# Reading a minibinder's interface with RimM

The target was RimM, a ribosome maturation factor from Syntrophobacteraceae.

Target sequence: MDERVWVPVGKVTRAHGVRGDVKILPYGDTLAGFQAGGKMHVRVAGFHALRTLTLTRIRPHGRFLLAGFEELPNPEAAAAIVGGEIVLSEDHLPPTDEGEYYTYQLIGLSVETTAGIPVGTLRAVFDAGSHDIYVVAGRHGKEVLIPAVEDVVTEVDLGRRRMVIDPPEGLIDDL

The starting design was a helical minibinder of 66 residues.

Starting sequence: RDLKYHKYPLAYIILFANKNGIPPTDDLLEGLRRIGEKAASYNPDDPEDREDLRKATEEFVERLKR

The two are predicted to dock like this:
Amino acid sequence: MDERVWVPVGKVTRAHGVRGDVKILPYGDTLAGFQAGGKMHVRVAGFHALRTLTLTRIRPHGRFLLAGFEELPNPEAAAAIVGGEIVLSEDHLPPTDEGEYYTYQLIGLSVETTAGIPVGTLRAVFDAGSHDIYVVAGRHGKEVLIPAVEDVVTEVDLGRRRMVIDPPEGLIDDL
Amino acid sequence: RDLKYHKYPLAYIILFANKNGIPPTDDLLEGLRRIGEKAASYNPDDPEDREDLRKATEEFVERLKR
């Protein structure tokens, strides 16, 4: 029984070469620490289970990684995982800097103000370029947008599943 | 009229949407991303960049009113 949370960290974009290598587009820096001998888990479109592959070669290739696997000895075998995503168990995610969180950690948090006034449940994280925006589902189907900035989000307590905000006057009316 | 809301690049749009109960529709989110990407690429100490961002923000909010 595997109850682990699996987080996508890169995409297999194409087969490369004749030895079964693939190009992987990393979704950030999480794949930078992988070396030959390590295991990668791939979620392939249309499959219900993860494939676990043994890394034999890995190197940078521009903004991509080129990776070869023991289980994929030729381009036909490599093609089977194209379009899939590399996933990590949440236990193996790199630590974030203080004050940084992965989206899956934030979904479902109870949101309240510094005065203890409930706002709602964090439902989505939207990347708006300059900063993230949290979408908080309040009472009666109302959704509240919260800028994910240090002056507004004052505390995130993942153990208690709680977020505390100090919204500027007028940002959240009628709560 | 309340200068506190100028601290955050998207503050005016967020305030407007919250105050008027505008849900996070595709149109709202796309506009937030477009303005936010402008803000991320601009120099906040440059008055011309600040004015361009202000104008783009006001134009988007005016479209939301219609």

All structures and binding outcomes here were computed rather than measured.

The binder's first helix laid I14 against target I133, L145, P147 and L171, and L15 against G170 and L171, while N18 hydrogen-bonded to the target backbone at L145 and L171. In the preceding loop, Y5 and Y8 met target P168, with Y8 also covering V149, D151 and V152. Binder P24 rested on target V135 and E143. From the second helix, L29 and R33 leaned on target F126, and L32 on I133. Each variant was compared with the working design, the best one up to that point.

## Y5->L/P9->L

The Y5->L/P9->L variant was predicted to interact far more weakly than the starting design. Y5 had packed on target P168, and P9, in the first helix, had grazed target S130 and H131. No reliable pose emerged, so the losses of an aromatic ring and a rigid proline could not be told apart.

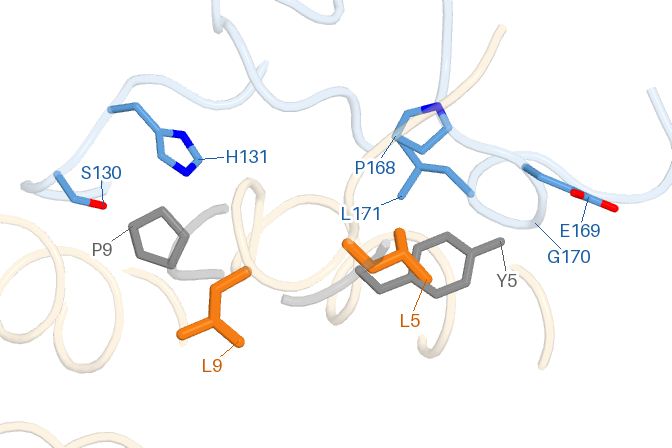
Y5->L/P9->L laid onto the earlier pose near target S130, H131 and P168, with old side chains gray, new ones orange and target residues blue. The close-ups each come from a single predicted structure, whose polar contacts are dashed; some don't hold up in repeat predictions, and the text doesn't count them.

## P9->E/A39->G

Carrying P9->E/A39->G, the modelled complex appeared less stable. Neither new residue held a steady target contact, yet binder Y8 lost target V149 and V152, and N18 lost its packing on L145. Replacing proline and putting glycine in the second helix both add flexibility, which may have loosened the binding face.

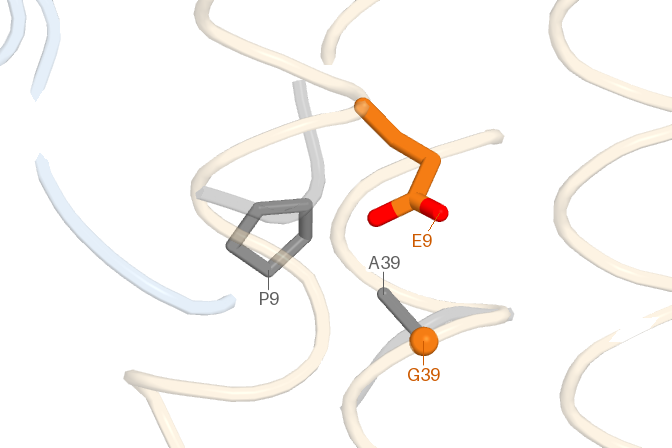
P9->E/A39->G, with the old binder laid onto the new pose and no target residue close enough to draw.

## P24->G

In this binder, P24->G reduced predicted binding. The loop proline had packed on target V135 and E143; glycine made only a backbone hydrogen bond to E143, and binder L15 slipped off target G170. That bond apparently did not repay the ring's nonpolar surface and stiffness.

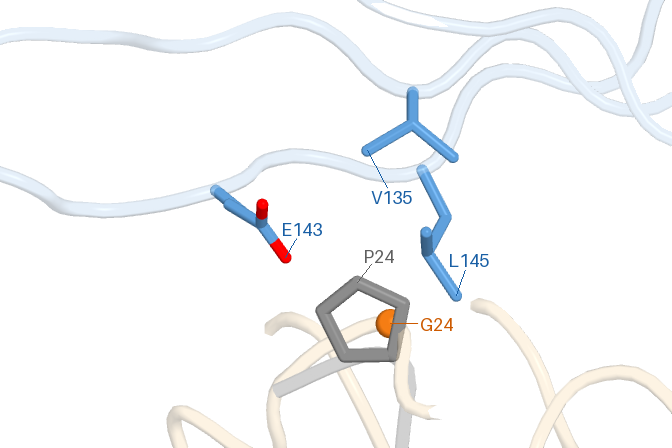
P24->G beside target V135, E143 and L145.

## Y5->W/Y8->N

The computed interaction lost strength with Y5->W/Y8->N. Tryptophan kept target P168 and added P147, but the small, polar N8 gave up all of the tyrosine's packing and merely brushed target H131. Binder I14 and L15 also lost target L171 and G170, respectively. Uncovering the patch beneath Y8 was a plausible cause, though not an isolated one.

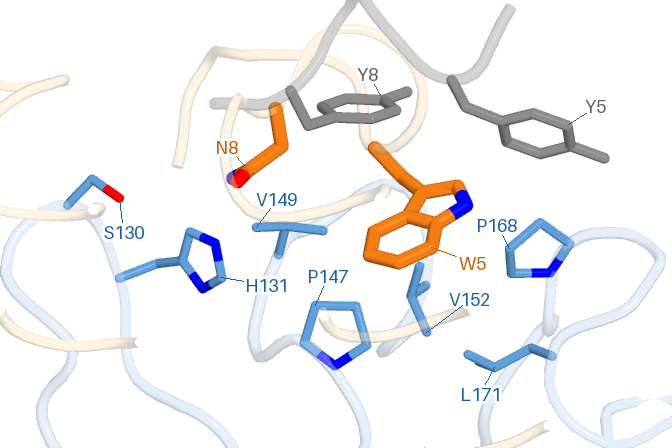
Y5->W/Y8->N near target P147, V149, V152 and P168, with the old binder laid onto the new pose.

## L28->H/G36->A

With L28->H/G36->A, the predicted complex looked much less stable, and its pose was uncertain. In the second helix, L28 had lightly touched target L145, and G36 had skimmed the target's A128–S130 loop. A polar ring may have suited the first spot poorly, or a methyl group may have crowded the second.

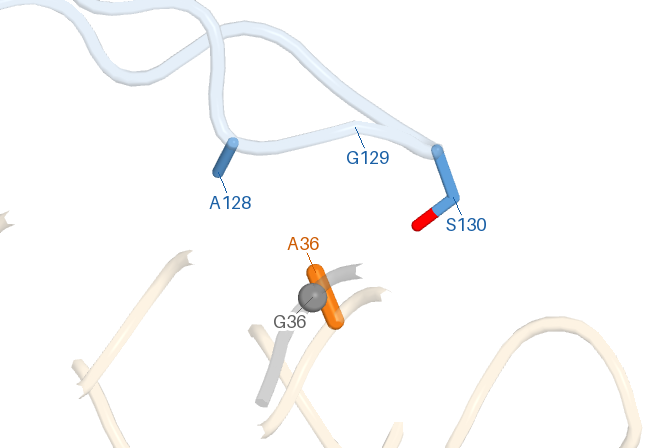
G36->A beside target A128, G129 and S130.

## P9->Y/R33->Y

P9->Y/R33->Y sharply reduced predicted binding and left no dependable pose. R33 had packed on target F126 while hydrogen-bonding to the D127 backbone, a combination that a stiffer tyrosine might not reproduce. Losing P9, at the edge of the interface, could also have contributed.

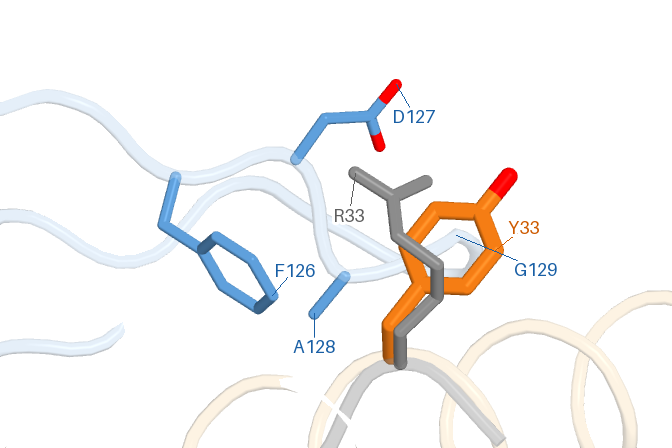
R33->Y laid onto the earlier pose near target F126, D127, A128 and G129.

## L28->I/L32->P

The L28->I/L32->P variant was predicted to lose much of the interaction's strength, with no convincing placement on the target. L32 had packed on target I133. Proline lacks the backbone NH that a helix needs, making it a likelier culprit than the milder substitution at L28 near target L145.

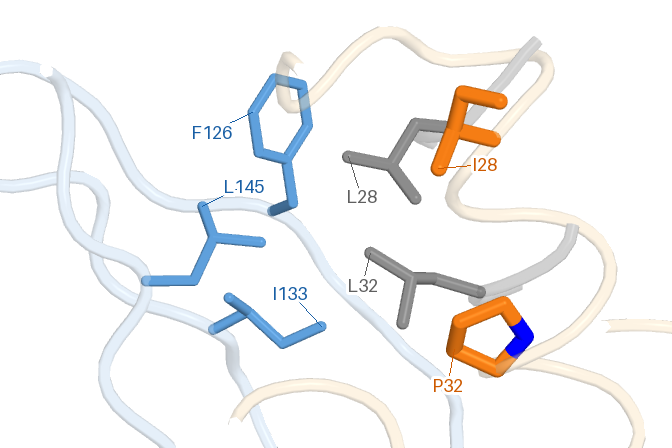
L28->I/L32->P near target F126, I133 and L145.

## A11->L/D49->E

Carrying A11->L/D49->E, the modelled complex appeared more stable. A11, in the first helix, had made no steady target contact, whereas leucine reached target P168. Position 49, in the third helix, made none before or after. The added nonpolar packing probably explained the gain, even though binder Y8 lost target V152 and I14 lost L171. This variant became the working design.

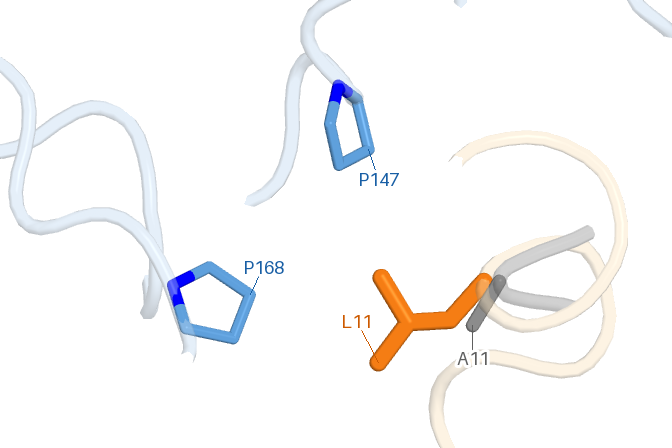
A11->L beside target P147 and P168.

## A17->V/I22->T

A17->V/I22->T greatly weakened predicted binding, and no pose could be trusted. A17 had only grazed target L145, and the loop residue I22 had no steady target contact, so contacts explained little. A branched valine in the helix or a polar threonine in the loop may have disturbed the binder's own fold.

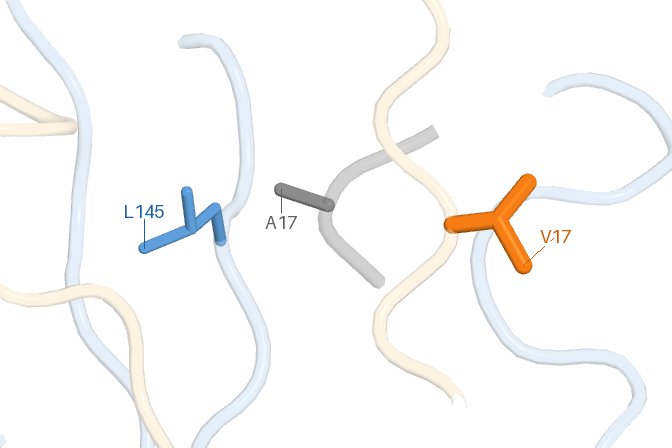
A17->V laid onto the earlier pose beside target L145.

## Y8->L/N18->E

The Y8->L/N18->E interaction was computed to be weaker than the working design's. L8 kept target V149 but lost the tyrosine's packing and hydrogen bond with D151. N18 had packed on target V144 and L145 and bonded to the L145 and L171 backbone. Glutamate traded these for a salt bridge with target K142, close to the like-charged D173. Unlike an amide, a carboxylate cannot donate hydrogen bonds, which may have mattered here.

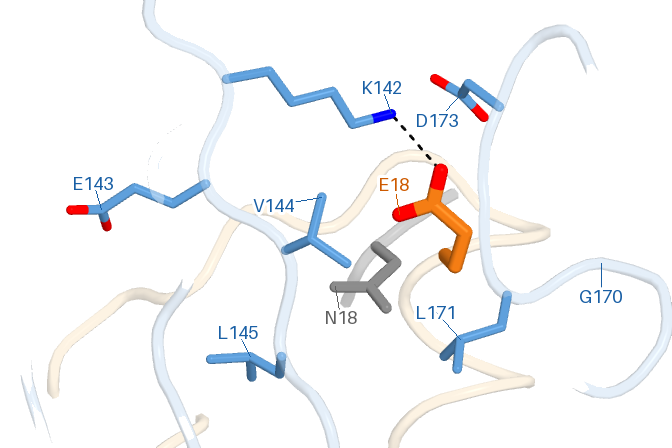
N18->E among target K142, L145, L171 and D173.

## L29->F

With L29->F, the predicted complex appeared about as stable as the working design's. Leucine had packed on target F126, and phenylalanine added V135 and L145. The larger ring fitted this nonpolar surface, but the extra contact brought no clear benefit, and the substitution was not kept.

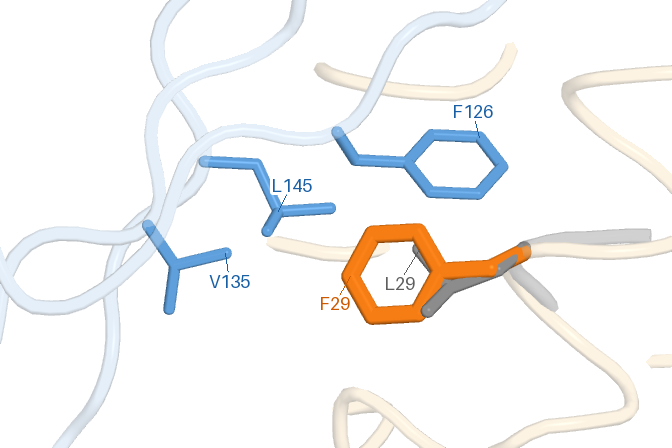
L29->F against target F126, V135 and L145.

## L3->F/N18->Q

L3->F/N18->Q boosted predicted binding. L3, in the opening loop, had lacked a steady target contact, while F3 packed on target P168; aromatic rings often sit well on proline. The longer Q18 preserved the amide's packing and both backbone bonds. Elsewhere, binder L11 gained target V152, K19 gained G170, and P24 shifted from E143 to L145, while L10 drew back from H131. Neither substitution could be credited alone, and both entered the working design.

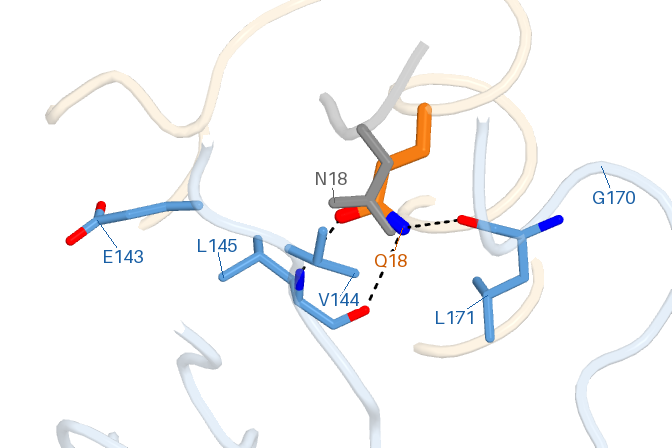
N18->Q beside target V144, L145 and L171.

## L10->V

The L10->V variant was predicted to interact much more weakly. L10 had lightly touched target A128, S130, H131 and I133. Valine packed on I133, and binder L15 shifted from target G170 to P168. These changes hardly explained so large a loss; valine's shorter reach and lower helix propensity may have unsettled the first helix.

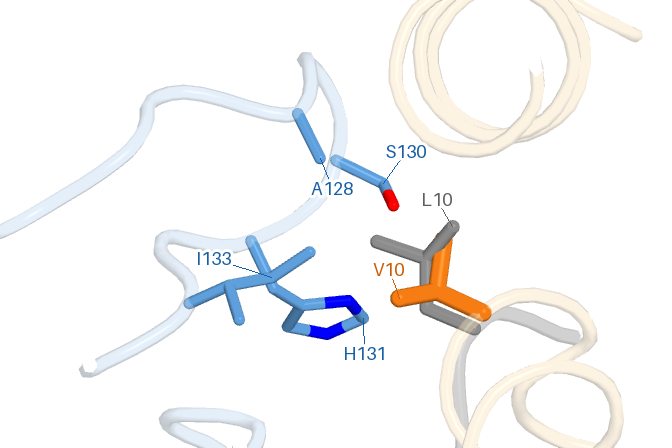
L10->V near target A128, S130, H131 and I133.

## R1->H/L28->K

Carrying R1->H/L28->K, the modelled complex appeared far less stable and had no reliable pose. R1 had only brushed target D151, and L28 target L145. Every variant replacing L28 had lost its pose, hinting at a structural role for this leucine, though a second substitution was always present.

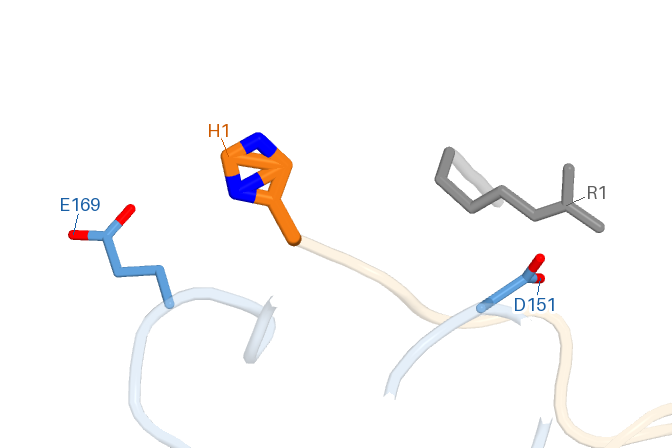
R1->H laid onto the earlier pose near target D151 and E169.

## L11->A/K19->V

L11->A/K19->V cut predicted binding steeply. L11 had spanned target P147, V152 and P168, but alanine reached only P147. Valine kept the lysine's contact with target G170, while neighboring Q18 lost its packing on target L145 and its bond to L171. The result fitted a need for bulk at binder position 11, although V19 may have shared the blame.

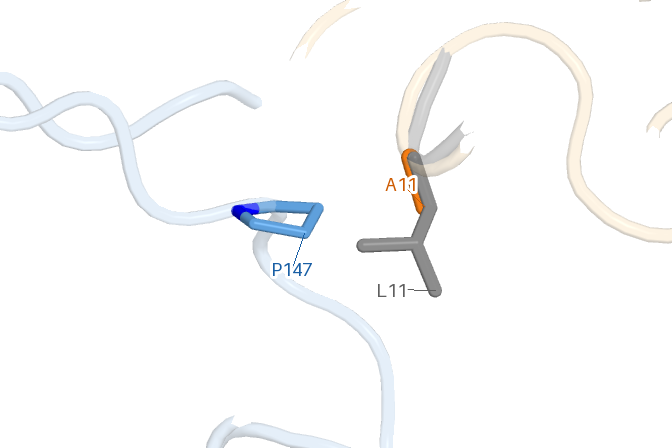
L11->A beside target P147, with the old binder laid onto the new pose.

## L29->F

Made in the design containing F3 and Q18, L29->F strengthened the predicted interaction. Leucine had packed on target F126 and L145; phenylalanine kept both and added G62, R63 and V135. Binder E37 also gained a backbone-to-backbone hydrogen bond with target A128. The same substitution had earlier been neutral, suggesting that the intervening changes let the ring seat more fully. It was kept.

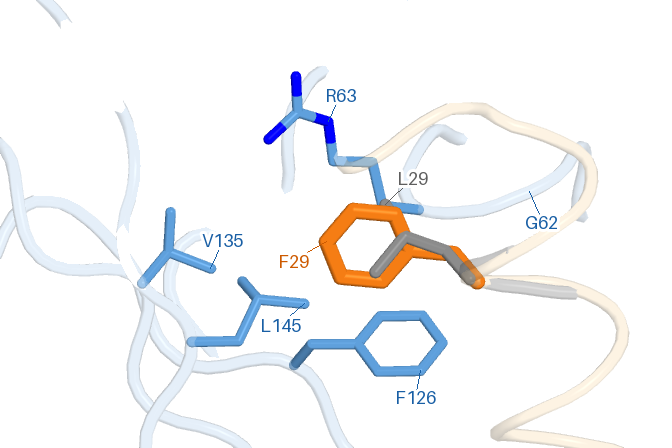
L29->F among target G62, R63, F126, V135 and L145, with the old binder laid onto the new pose.

## The final design

The best design overall carried L3->F/A11->L/N18->Q/L29->F/D49->E. It was predicted to bind far better than the starting design, with a confidently modelled interface.

Final sequence: RDFKYHKYPLLYIILFAQKNGIPPTDDLFEGLRRIGEKAASYNPDDPEEREDLRKATEEFVERLKR

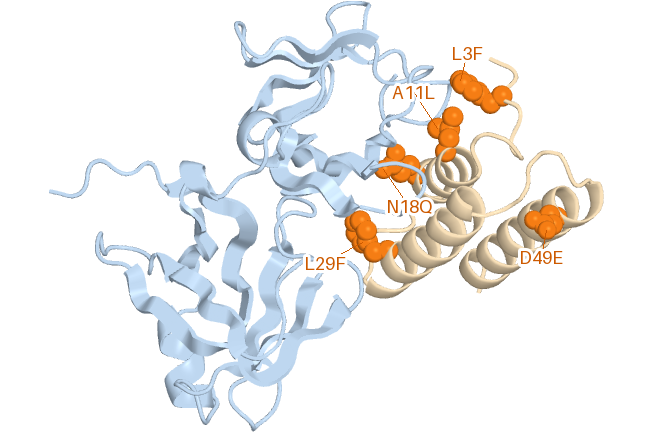
The whole final complex, with the target pale blue, the binder pale orange and side chains that differ from the start as orange spheres.

## What RimM wants from a binder

The predictions favored broad nonpolar coverage of the target. Binder L11, I14 and L15 covered the surface formed by target I133, L145, P147, V152, P168 and L171, with aromatic F3 and Y8 alongside, around D151. Binder position 18 suited a neutral amide bonding to the target backbone at L145 and L171. Position 29 suited phenylalanine over target F126, V135 and L145, given the right surroundings. Nearby, R33 packed on target F126 and bonded to the G62 backbone, while G36 and E37 paired with the target backbone at S130 and A128.

The predictions also favored keeping binder L10 and P24, the clearest cases because each was changed alone. Paired substitutions argued more tentatively against replacing P9 or L28, shrinking Y8 or L11, placing an acid at position 18, or putting proline inside the second helix.